Biochemist: A tryptophan sits on a loop of this target, a heme-binding protein from Entelegynae spiders, and our 64-residue minibinder starts out packed against it.

Target: MKLLIAVVALFVVGEACERHGAKCPDYIVVQSKEGYEVREYPSIVWVSVSGNGKSKSDVSRKLIKQLYSYLGGANDKGLALDMMVPVRTKKVVNEGYNTYTMAVALKPEDSEHPPTPDNALLSVNREPPTTYIVRSFDGYARQDSIWDEHATALKTVLPPSEAANTSFYYMSVYDSPWRETDRLNEVWMEKA

Starting binder: MSDELENTLAKLFSPSITDYLAEKNKGIKPGSPEFKEKIKKFLNSEEAQQKFLDEYYDKMFDDD

Here is the predicted structure of the unmutated complex.
């Protein structure tokens, strides 16, 4: 009975993640509060590329084109791969500039032996199972100031017992630029 | 840009292509046979595909 109870309690099955026809990584909701959600993600293979700039818009076109080239076949297997959403961009603030690392997740079936990028600037890394603290918001978010406000709002609502790594955050965009309503943007922070 | 672009569009941009074509073809319901023909024509036109990509990058990343 104790083992069966533990298995049932740990076996929380969420709906398969999908947004308007695009797949997203599945996760387990550990906690849902006003202003944030605590999510456990499984191990995910991310393909990423970095650039420095004063704003997200300074780098994003160049970064995303490199990722899309890889997914479209610029890899050692010549394979066109499915992309998941979100496009996740890590922001690290430095003196006089920011470092942005843009990443897309590979589907599980593409993750066992991920193709090697032709472009040496790209990295393919398996992220171990990770807990994220996530704040969701709607609308368009092209300016860093909008993202920074939501990152600050997330930090403000966290109780002392819910430690997050606040030295950087992730900006996750899910929707096409032509979708004017029902948009999802997320700030992610690693749980400490 | 032929096979590589077509594979990229088919796998990466499908929801964005649907939204784009719905905007360009107001009055044709997404999912209708008529709309599916618009998708097929789009996937067979390198010029239309390039225009879509230019607009996609402009709308996603340009400052207002």
């Amino acid at each position: 009975m104790k083992l069966l109870i533990a298995v049932v309690a740990l076996f929380v099955v969420g709906e398969a993640c999908e947004r308007h026809g695009a797949k997203c990584p599945d996760y387990i909701v550990v906690q849902s509060k006003e202003g944030y959600e605590v999510r456990e993600y499984p191990s995910i293979v991310w393909v990423s590329v970095s650039g420095n700039g004063k704003s997200k818009s300074d780098v994003s076109r160049k970064l995303i084109k490199q990722l899309y080239s890889y997914l479209g076949g610029a890899n050692d297997k010549g394979l066109a791969l499915d992309m998941m959403v979100p496009v996740r961009t890590k922001k690290v603030v430095n003196e006089g500039y920011n470092t942005y690392t843009m990443a897309v997740a590979l589907k599980p079936e593409d993750s066992e032996h991920p193709p090697t990028p032709d472009n040496a600037l790209l990295s393919v890394n398996r992220e171990p199972p990770t807990t994220y603290i996530v704040r969701s918001f709607d609308g368009y978010a092209r300016q860093d100031s909008i993202w920074d406000e939501h990152a600050t709002a997330l930090k403000t609502v966290l109780p002392p017992s819910e430690a997050a790594n606040t030295s950087f955050y992730y900006m996750s965009v899910y929707d096409s630029p032509w979708r004017e309503t029902d948009r999802l943007n997320e700030v992610w922070m690693e749980k400490a | 840009m032929s096979d590589e672009l077509e594979n990229t569009l088919a796998k990466l941009f499908s929801p964005s292509i649907t939204d784009y074509l719905a905007e360009k073809n107001k009055g044709i319901k997404p999912g209708s046979p008529e709309f599916k023909e618009k998708i097929k024509k789009f996937l067979n036109s390198e010029e239309a595909q390039q225009k879509f990509l230019d607009e996609y990058y402009d709308k996603m990343f340009d400052d207002d």

How does the binder sit?

Structural biologist: Its first and third helices meet that tryptophan, the target's Trp178. The third also lies along the target helix bearing Arg61 and Tyr68, while a binder loop reaches the target's Ala80 to Met83. All structures and binding outcomes here are computed, with no experiment behind them.

Biochemist: Suppose the binder gets K11M+E55V. What happens to binding?

Structural biologist: Predicted binding decreases, and the mutant has no reliable pose. Binder Lys11 forms a salt bridge with target Asp82, which methionine cannot do, while binder Glu55 only grazes Trp178. Either mutation could be responsible, so the starting design remains the current lead.

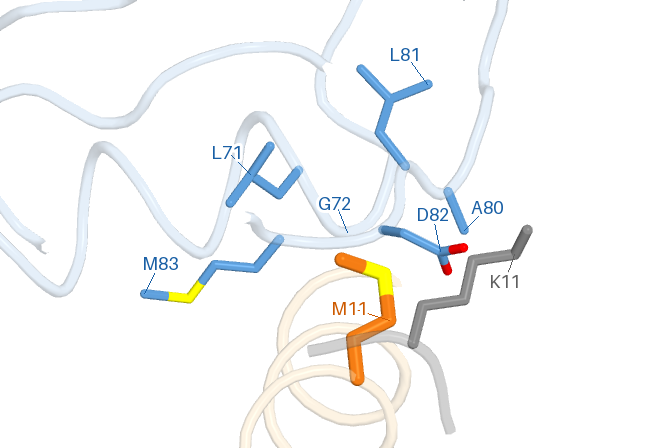
K11M near target Ala80, Asp82 and Met83, with the old side chain gray, the new one orange and target residues blue. Only one of the repeated predictions is pictured each time, with dashes for its possible hydrogen bonds; the text counts only contacts that most of the models share.

Biochemist: What happens when the binder carries N7Q+M60I?

Structural biologist: Binding probably stays level, so neither mutation is kept. Isoleucine at binder position 60 rests on target Pro177 as methionine does, suggesting that either hydrophobic shape serves. Position 7 hardly engages the target with either amide.

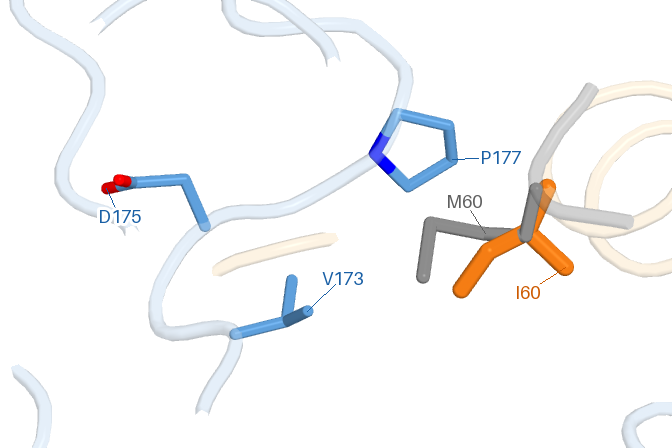
M60I beside target Val173, Asp175 and Pro177.

Biochemist: Predict the consequence of D3N+Y57K for target engagement.

Structural biologist: Probably stronger engagement, making this the current lead. Binder Tyr57 lies against target Ile64, Lys65 and Tyr68, whereas lysine only brushes Ser57, Ser60 and Arg61. The pose shifts: binder Glu46 pairs with target Lys65 and binder Gln50 hydrogen-bonds to Arg61, though binder Lys11 and Asp19 lose their salt bridges. Position 3 makes no lasting contact, so the repositioning may be what helps.

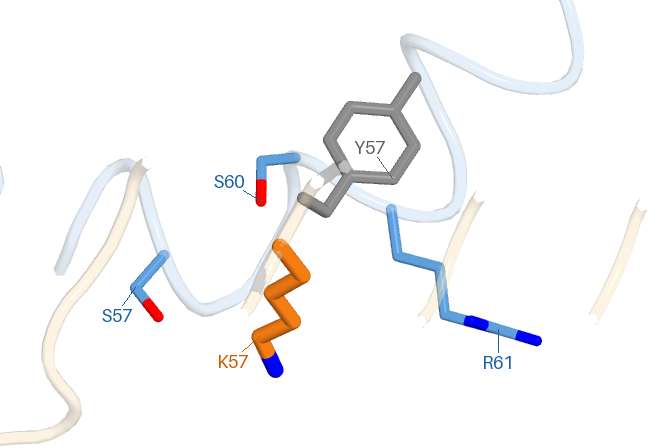
Y57K near target Ser57, Ser60 and Arg61, with the old binder overlaid on the new pose.

Biochemist: Does D62S weaken the interaction?

Structural biologist: No, the modelled interaction tightens, and this becomes the current lead. Serine keeps the backbone hydrogen bond to target Arg142 but gives up aspartate's packing there. Elsewhere, binder Phe13 gains a backbone bond with target Met83, while the Glu46 salt bridge goes. A small, neutral residue may let the acidic tail settle more easily.

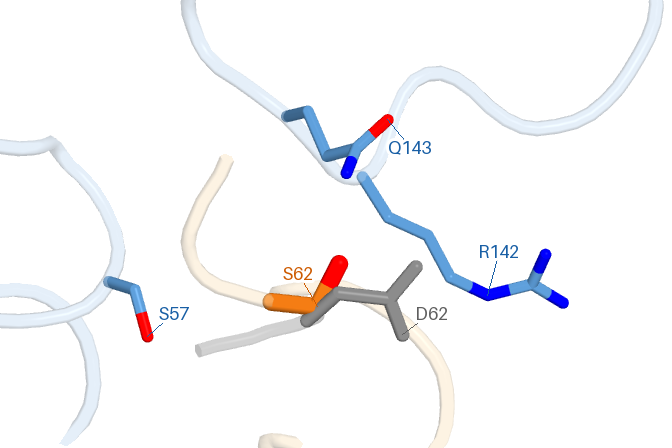
D62S beside target Ser57, Arg142 and Gln143.

Biochemist: Should A10K+S62D be avoided?

Structural biologist: Yes, predicted binding drops sharply, leaving no trustworthy pose. Binder Ala10 has no stable target contact, and position 62 bonds to target Arg142 through its backbone. Restoring aspartate undoes the previous gain, but the new lysine may add to the damage. The current lead stands.

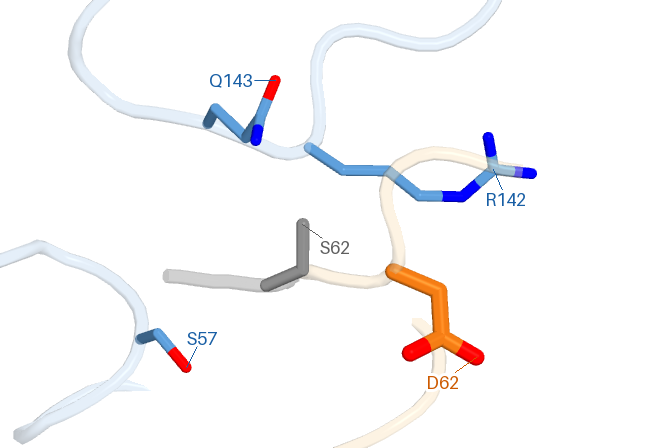
S62D overlaid on the earlier pose, near target Ser57, Arg142 and Gln143.

Biochemist: Would I17W+D64G give a stronger or weaker binder?

Structural biologist: Much weaker, by prediction, with no dependable pose, so we leave it. Binder Ile17 packs against target Tyr68, where tryptophan may be too bulky. Binder Asp64 hydrogen-bonds to target Ser145 and touches Gln143, and glycine has no side chain to offer them.

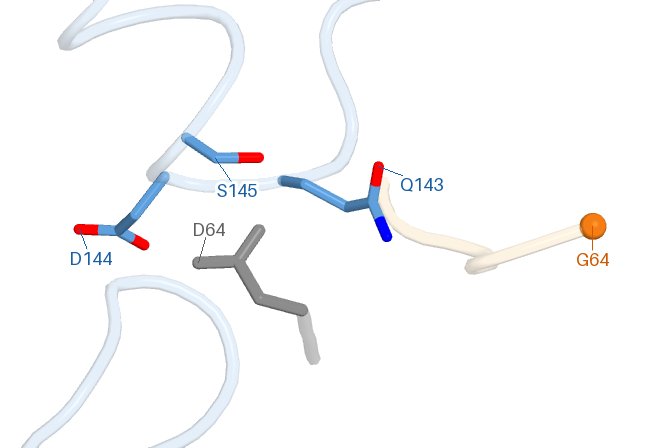
D64G overlaid on the earlier pose, near target Gln143, Asp144 and Ser145.

Biochemist: Suppose we introduce S16N+Y56K. What happens?

Structural biologist: Computed binding falls steeply and the pose becomes uncertain, so the current lead holds. Binder Ser16 hydrogen-bonds to target Tyr68, and binder Tyr56 sits among target Ile64, Pro177 and Trp178. Putting a charge into that hydrophobic patch is a plausible cause, though the asparagine could contribute.

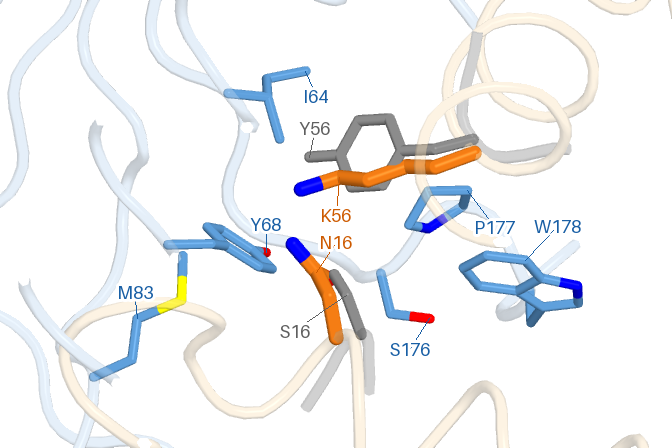
Y56K and S16N overlaid on the earlier pose, near target Ile64, Tyr68, Pro177 and Trp178.

Biochemist: How does the binder fare with D19E+S62G?

Structural biologist: Binding probably deteriorates badly; no clear pose emerges and neither mutation stays. Binder Asp19 hydrogen-bonds to target Ser176 and leans on Trp178, so glutamate's extra carbon may misplace the carboxylate. Glycine could also loosen the backbone that bonds to target Arg142.

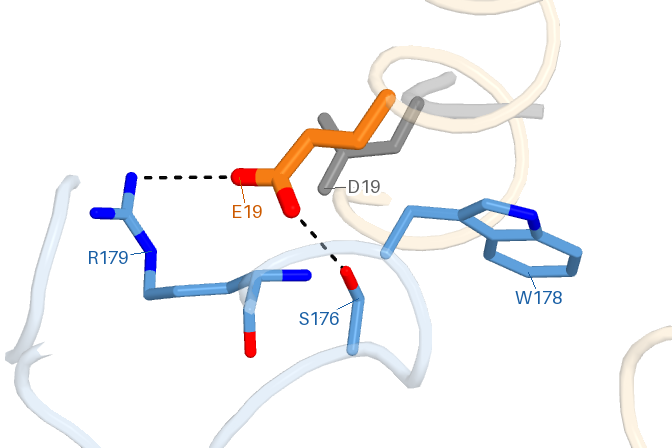
D19E beside target Ser176, Trp178 and Arg179.

Biochemist: What would S14A+S62V do to engagement?

Structural biologist: Probably far weaker engagement, so the current lead is unchanged. Alanine at binder position 14 loses most of serine's contact with target Met83. Valine keeps the backbone bond to target Arg142 and adds packing there and on Gln143, but binder Asp64 ends up near target Asp144. That repulsion may outweigh the extra packing.

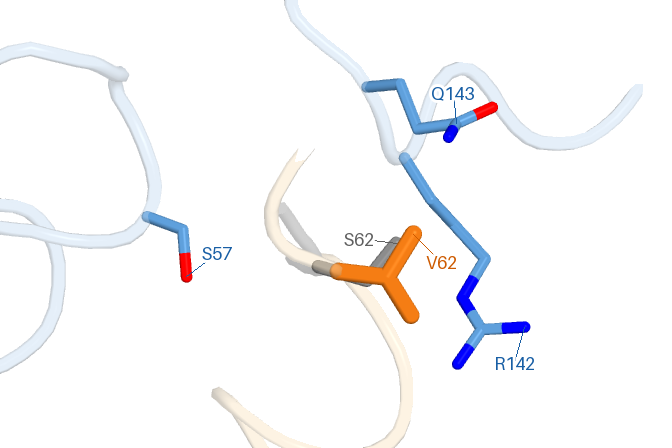
S62V beside target Ser57, Arg142 and Gln143.

Biochemist: Does K11S+S16F weaken the interaction?

Structural biologist: No, it is predicted to tighten, and both mutations enter the current lead. Binder position 16 trades serine's hydrogen bond to target Tyr68 for a ring packed against target Met83, Val87 and the stretch from Tyr174 to Ser176. Filling that partly hydrophobic surface is the likely benefit, since binder Lys11 by now only skims Asp82 and its replacement has no regular partner.

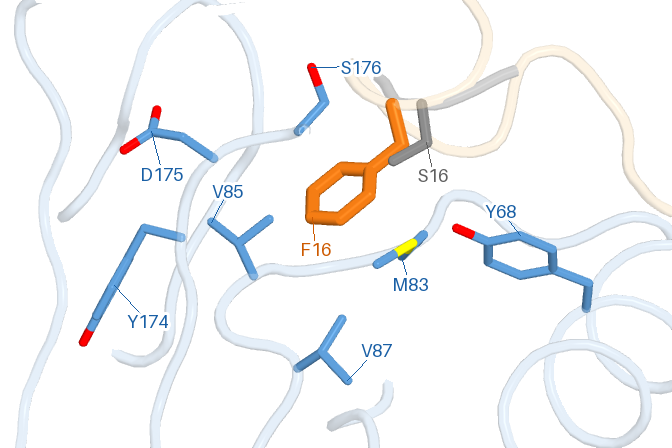
S16F among target Tyr68, Met83, Val87 and Tyr174 to Ser176.

Biochemist: Should we avoid A10K+K57Y?

Structural biologist: Yes, predicted binding drops, and we keep the current lead. Tyrosine at binder position 57 leaves lysine's contact with target Arg61 and returns to Ile64, Lys65 and Tyr68. The pose shifts, breaking the hydrogen bonds from binder Phe13 to Met83 and Gln50 to Arg61. Local packing seems to cost contacts elsewhere, although binder Lys10, with no steady partner, could share the blame.

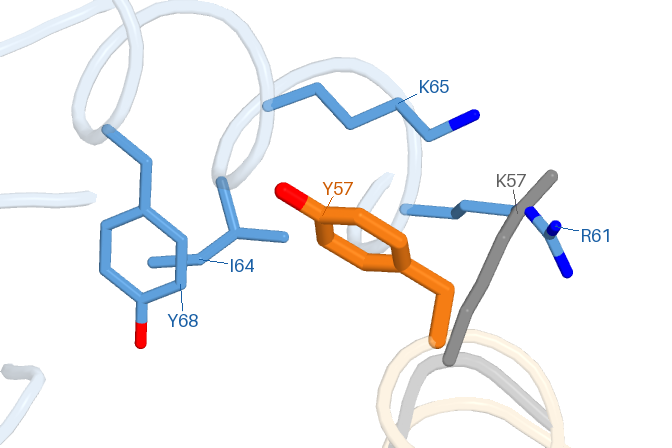
K57Y near target Arg61, Ile64, Lys65 and Tyr68, with the old binder overlaid on the new pose.

Biochemist: With F52E+L53W, is the binder stronger or weaker?

Structural biologist: Far weaker in the prediction, with no credible pose, so it is set aside. Binder Phe52 contacts target Tyr68 and Trp178, aromatic surfaces poorly suited to glutamate. Binder Leu53 lies against target Arg61 and Lys65, where tryptophan might not fit.

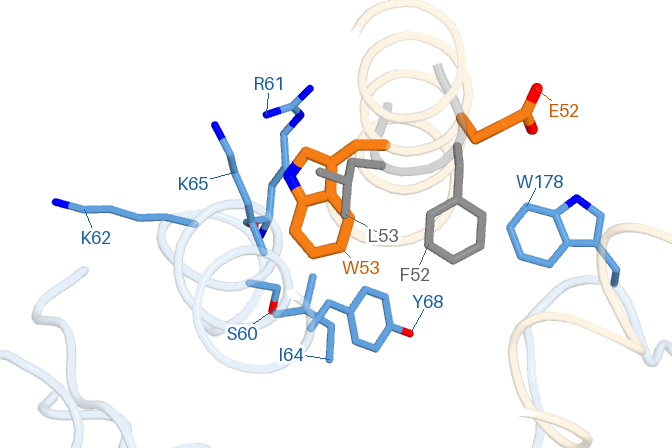
L53W and F52E overlaid on the earlier pose, near target Arg61, Lys65, Tyr68 and Trp178.

Biochemist: Say we introduce S11P+F52Y. What happens to binding?

Structural biologist: Predicted binding increases, giving a new current lead. Binder Tyr52 preserves the ring's packing on target Tyr68 and Trp178 and adds a hydrogen bond to Tyr68. That is the visible gain, though binder Pro11 might help by stiffening its loop without any steady target contact.

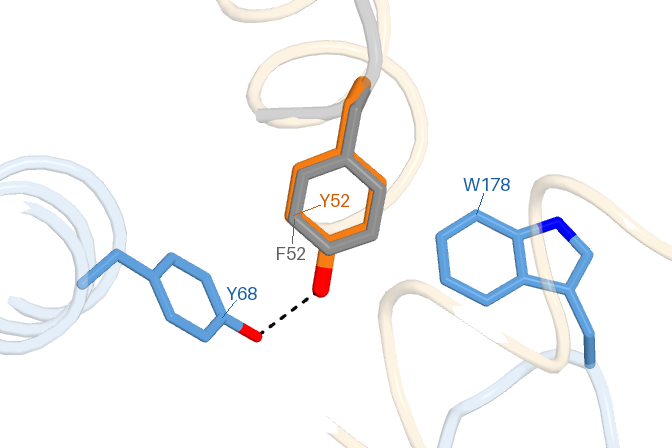
F52Y beside target Tyr68 and Trp178.

Biochemist: What if the binder carries P15I+D54Y?

Structural biologist: Binding probably deteriorates severely, with no convincing pose, and the current lead stays. Binder Pro15 touches target Ala22 and Met83 and may help shape the start of the first helix. Binder Asp54 forms a salt bridge with target Arg61 that tyrosine cannot replace. Either loss could matter.

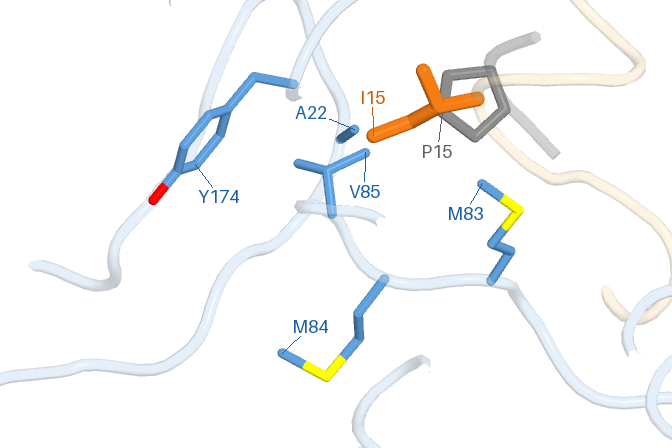
P15I overlaid on the earlier pose, near target Ala22, Met83 and Val85.

Biochemist: Predict the effect of L12P+F61N on engagement.

Structural biologist: Probably stronger engagement, so this takes over as the current lead. Binder Leu12 has no consistent contact by now, but proline rests on target Ala80 and Leu81. As the pose shifts, binder Pro11 reaches target Tyr68, Leu71 and Met83. Meanwhile binder Asn61 replaces phenylalanine's packing on target Lys56, Ser57 and Ser60 with a hydrogen bond to Ser57. A stiffer loop and a better polar match may both contribute.

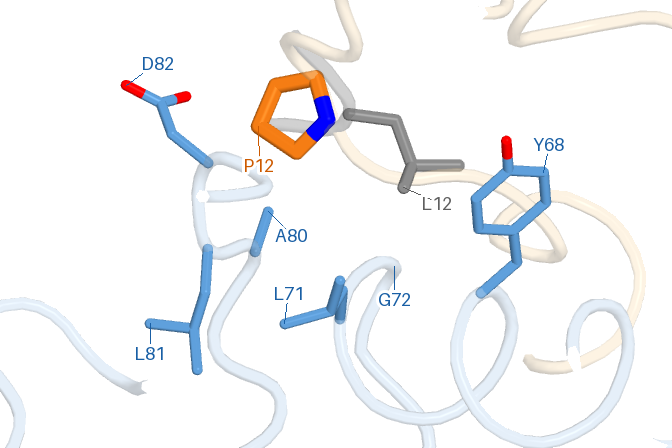
L12P near target Tyr68, Leu71, Ala80 and Leu81.

Biochemist: Does M60W weaken the interaction?

Structural biologist: No, the modelled interaction is essentially unaffected, and methionine stays. Binder Met60 now only grazes the target, whereas tryptophan packs against target Arg142, Val173 and Pro177. However, binder Asp64 loses its hold on target Ala141 and Gln143, which may cancel the gain.

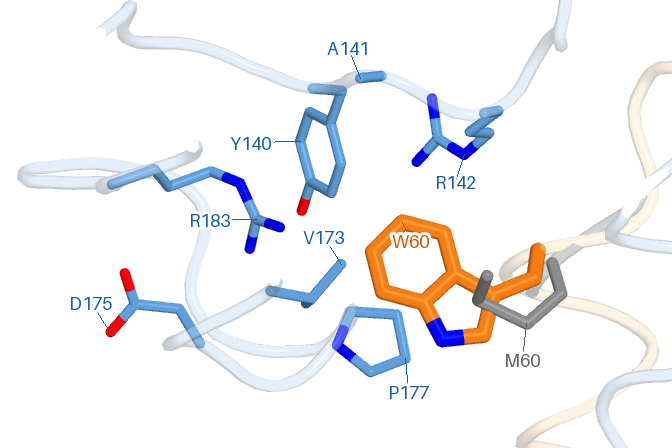
M60W among target Arg142, Val173 and Pro177.

Biochemist: Should Q50S+K59W be avoided?

Structural biologist: Yes, computed binding drops heavily, so neither is adopted. Binder Gln50 hydrogen-bonds to target Arg61, while serine manages only a backbone bond. Binder Lys59 packs on target Pro177 and Trp178 and has a backbone bond to Arg142. Tryptophan touches Tyr140, Arg142 and Pro177 but loses that bond and the Trp178 contact, so its bulk may disturb the fit.

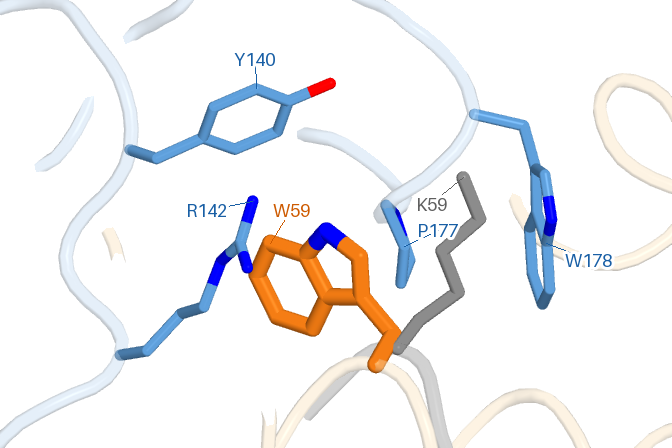
K59W near target Tyr140, Arg142, Pro177 and Trp178.

Biochemist: Would you call F16Y+Y56F a stronger or weaker binder?

Structural biologist: Much weaker, as predicted binding goes, so it is not kept. Binder Tyr16 retains most of phenylalanine's neighbors, exchanging target Ile64 for Pro177, and binder Phe56 keeps tyrosine's contacts. Binder Gln50 loses its bond to target Arg61, and Asp19 its packing on Arg179. Burying a hydroxyl at position 16 could be costly, but the contacts don't explain so large a fall.

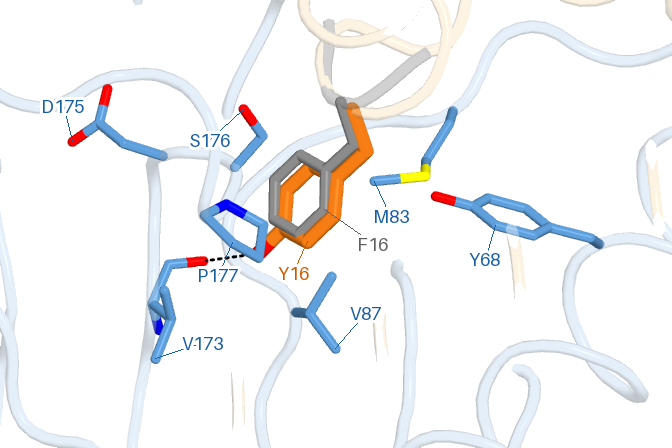
F16Y among target Met83, Val87, Asp175, Ser176 and Pro177.

Biochemist: Which design is best overall?

Structural biologist: The one carrying D3N+K11P+L12P+S16F+F52Y+Y57K+F61N+D62S. It has a confidently modelled interface and is predicted to bind far better than the start.

Final binder: MSNELENTLAPPFSPFITDYLAEKNKGIKPGSPEFKEKIKKFLNSEEAQQKYLDEYKDKMNSDD

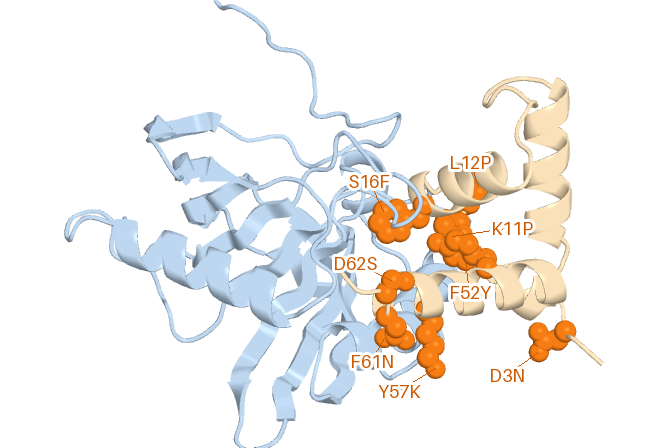
The final complex, with the target pale blue, the binder pale orange and side chains that differ from the start as orange spheres.

Biochemist: So what does this target want from a binder?

Structural biologist: The predictions favor an aromatic center: binder Phe16 against target Met83 and Val87, Tyr52 bridging target Tyr68 and Trp178, and Tyr56 on target Ile64, Pro177 and Trp178. Prolines at binder positions 11 and 12 suit the target's Leu71, Ala80 and Leu81, beside Phe13's backbone bond to Met83.

Around that center they favor polar partners: binder Asp19 for target Ser176 and Arg179, Gln50 and Asp54 for Arg61, Asn61 for Ser57, and Lys59 and Asp64 for Arg142. Lysine looks preferable to tyrosine at binder position 57, serine does best of those tried at 62, and 60 tolerates several hydrophobic residues.

They argue against charges at binder positions 52 and 56, tryptophan at 17, 53 or 59, and swapping the rings at 16 and 56. Each of those warnings comes from paired mutations, so it applies most firmly to the combination tried.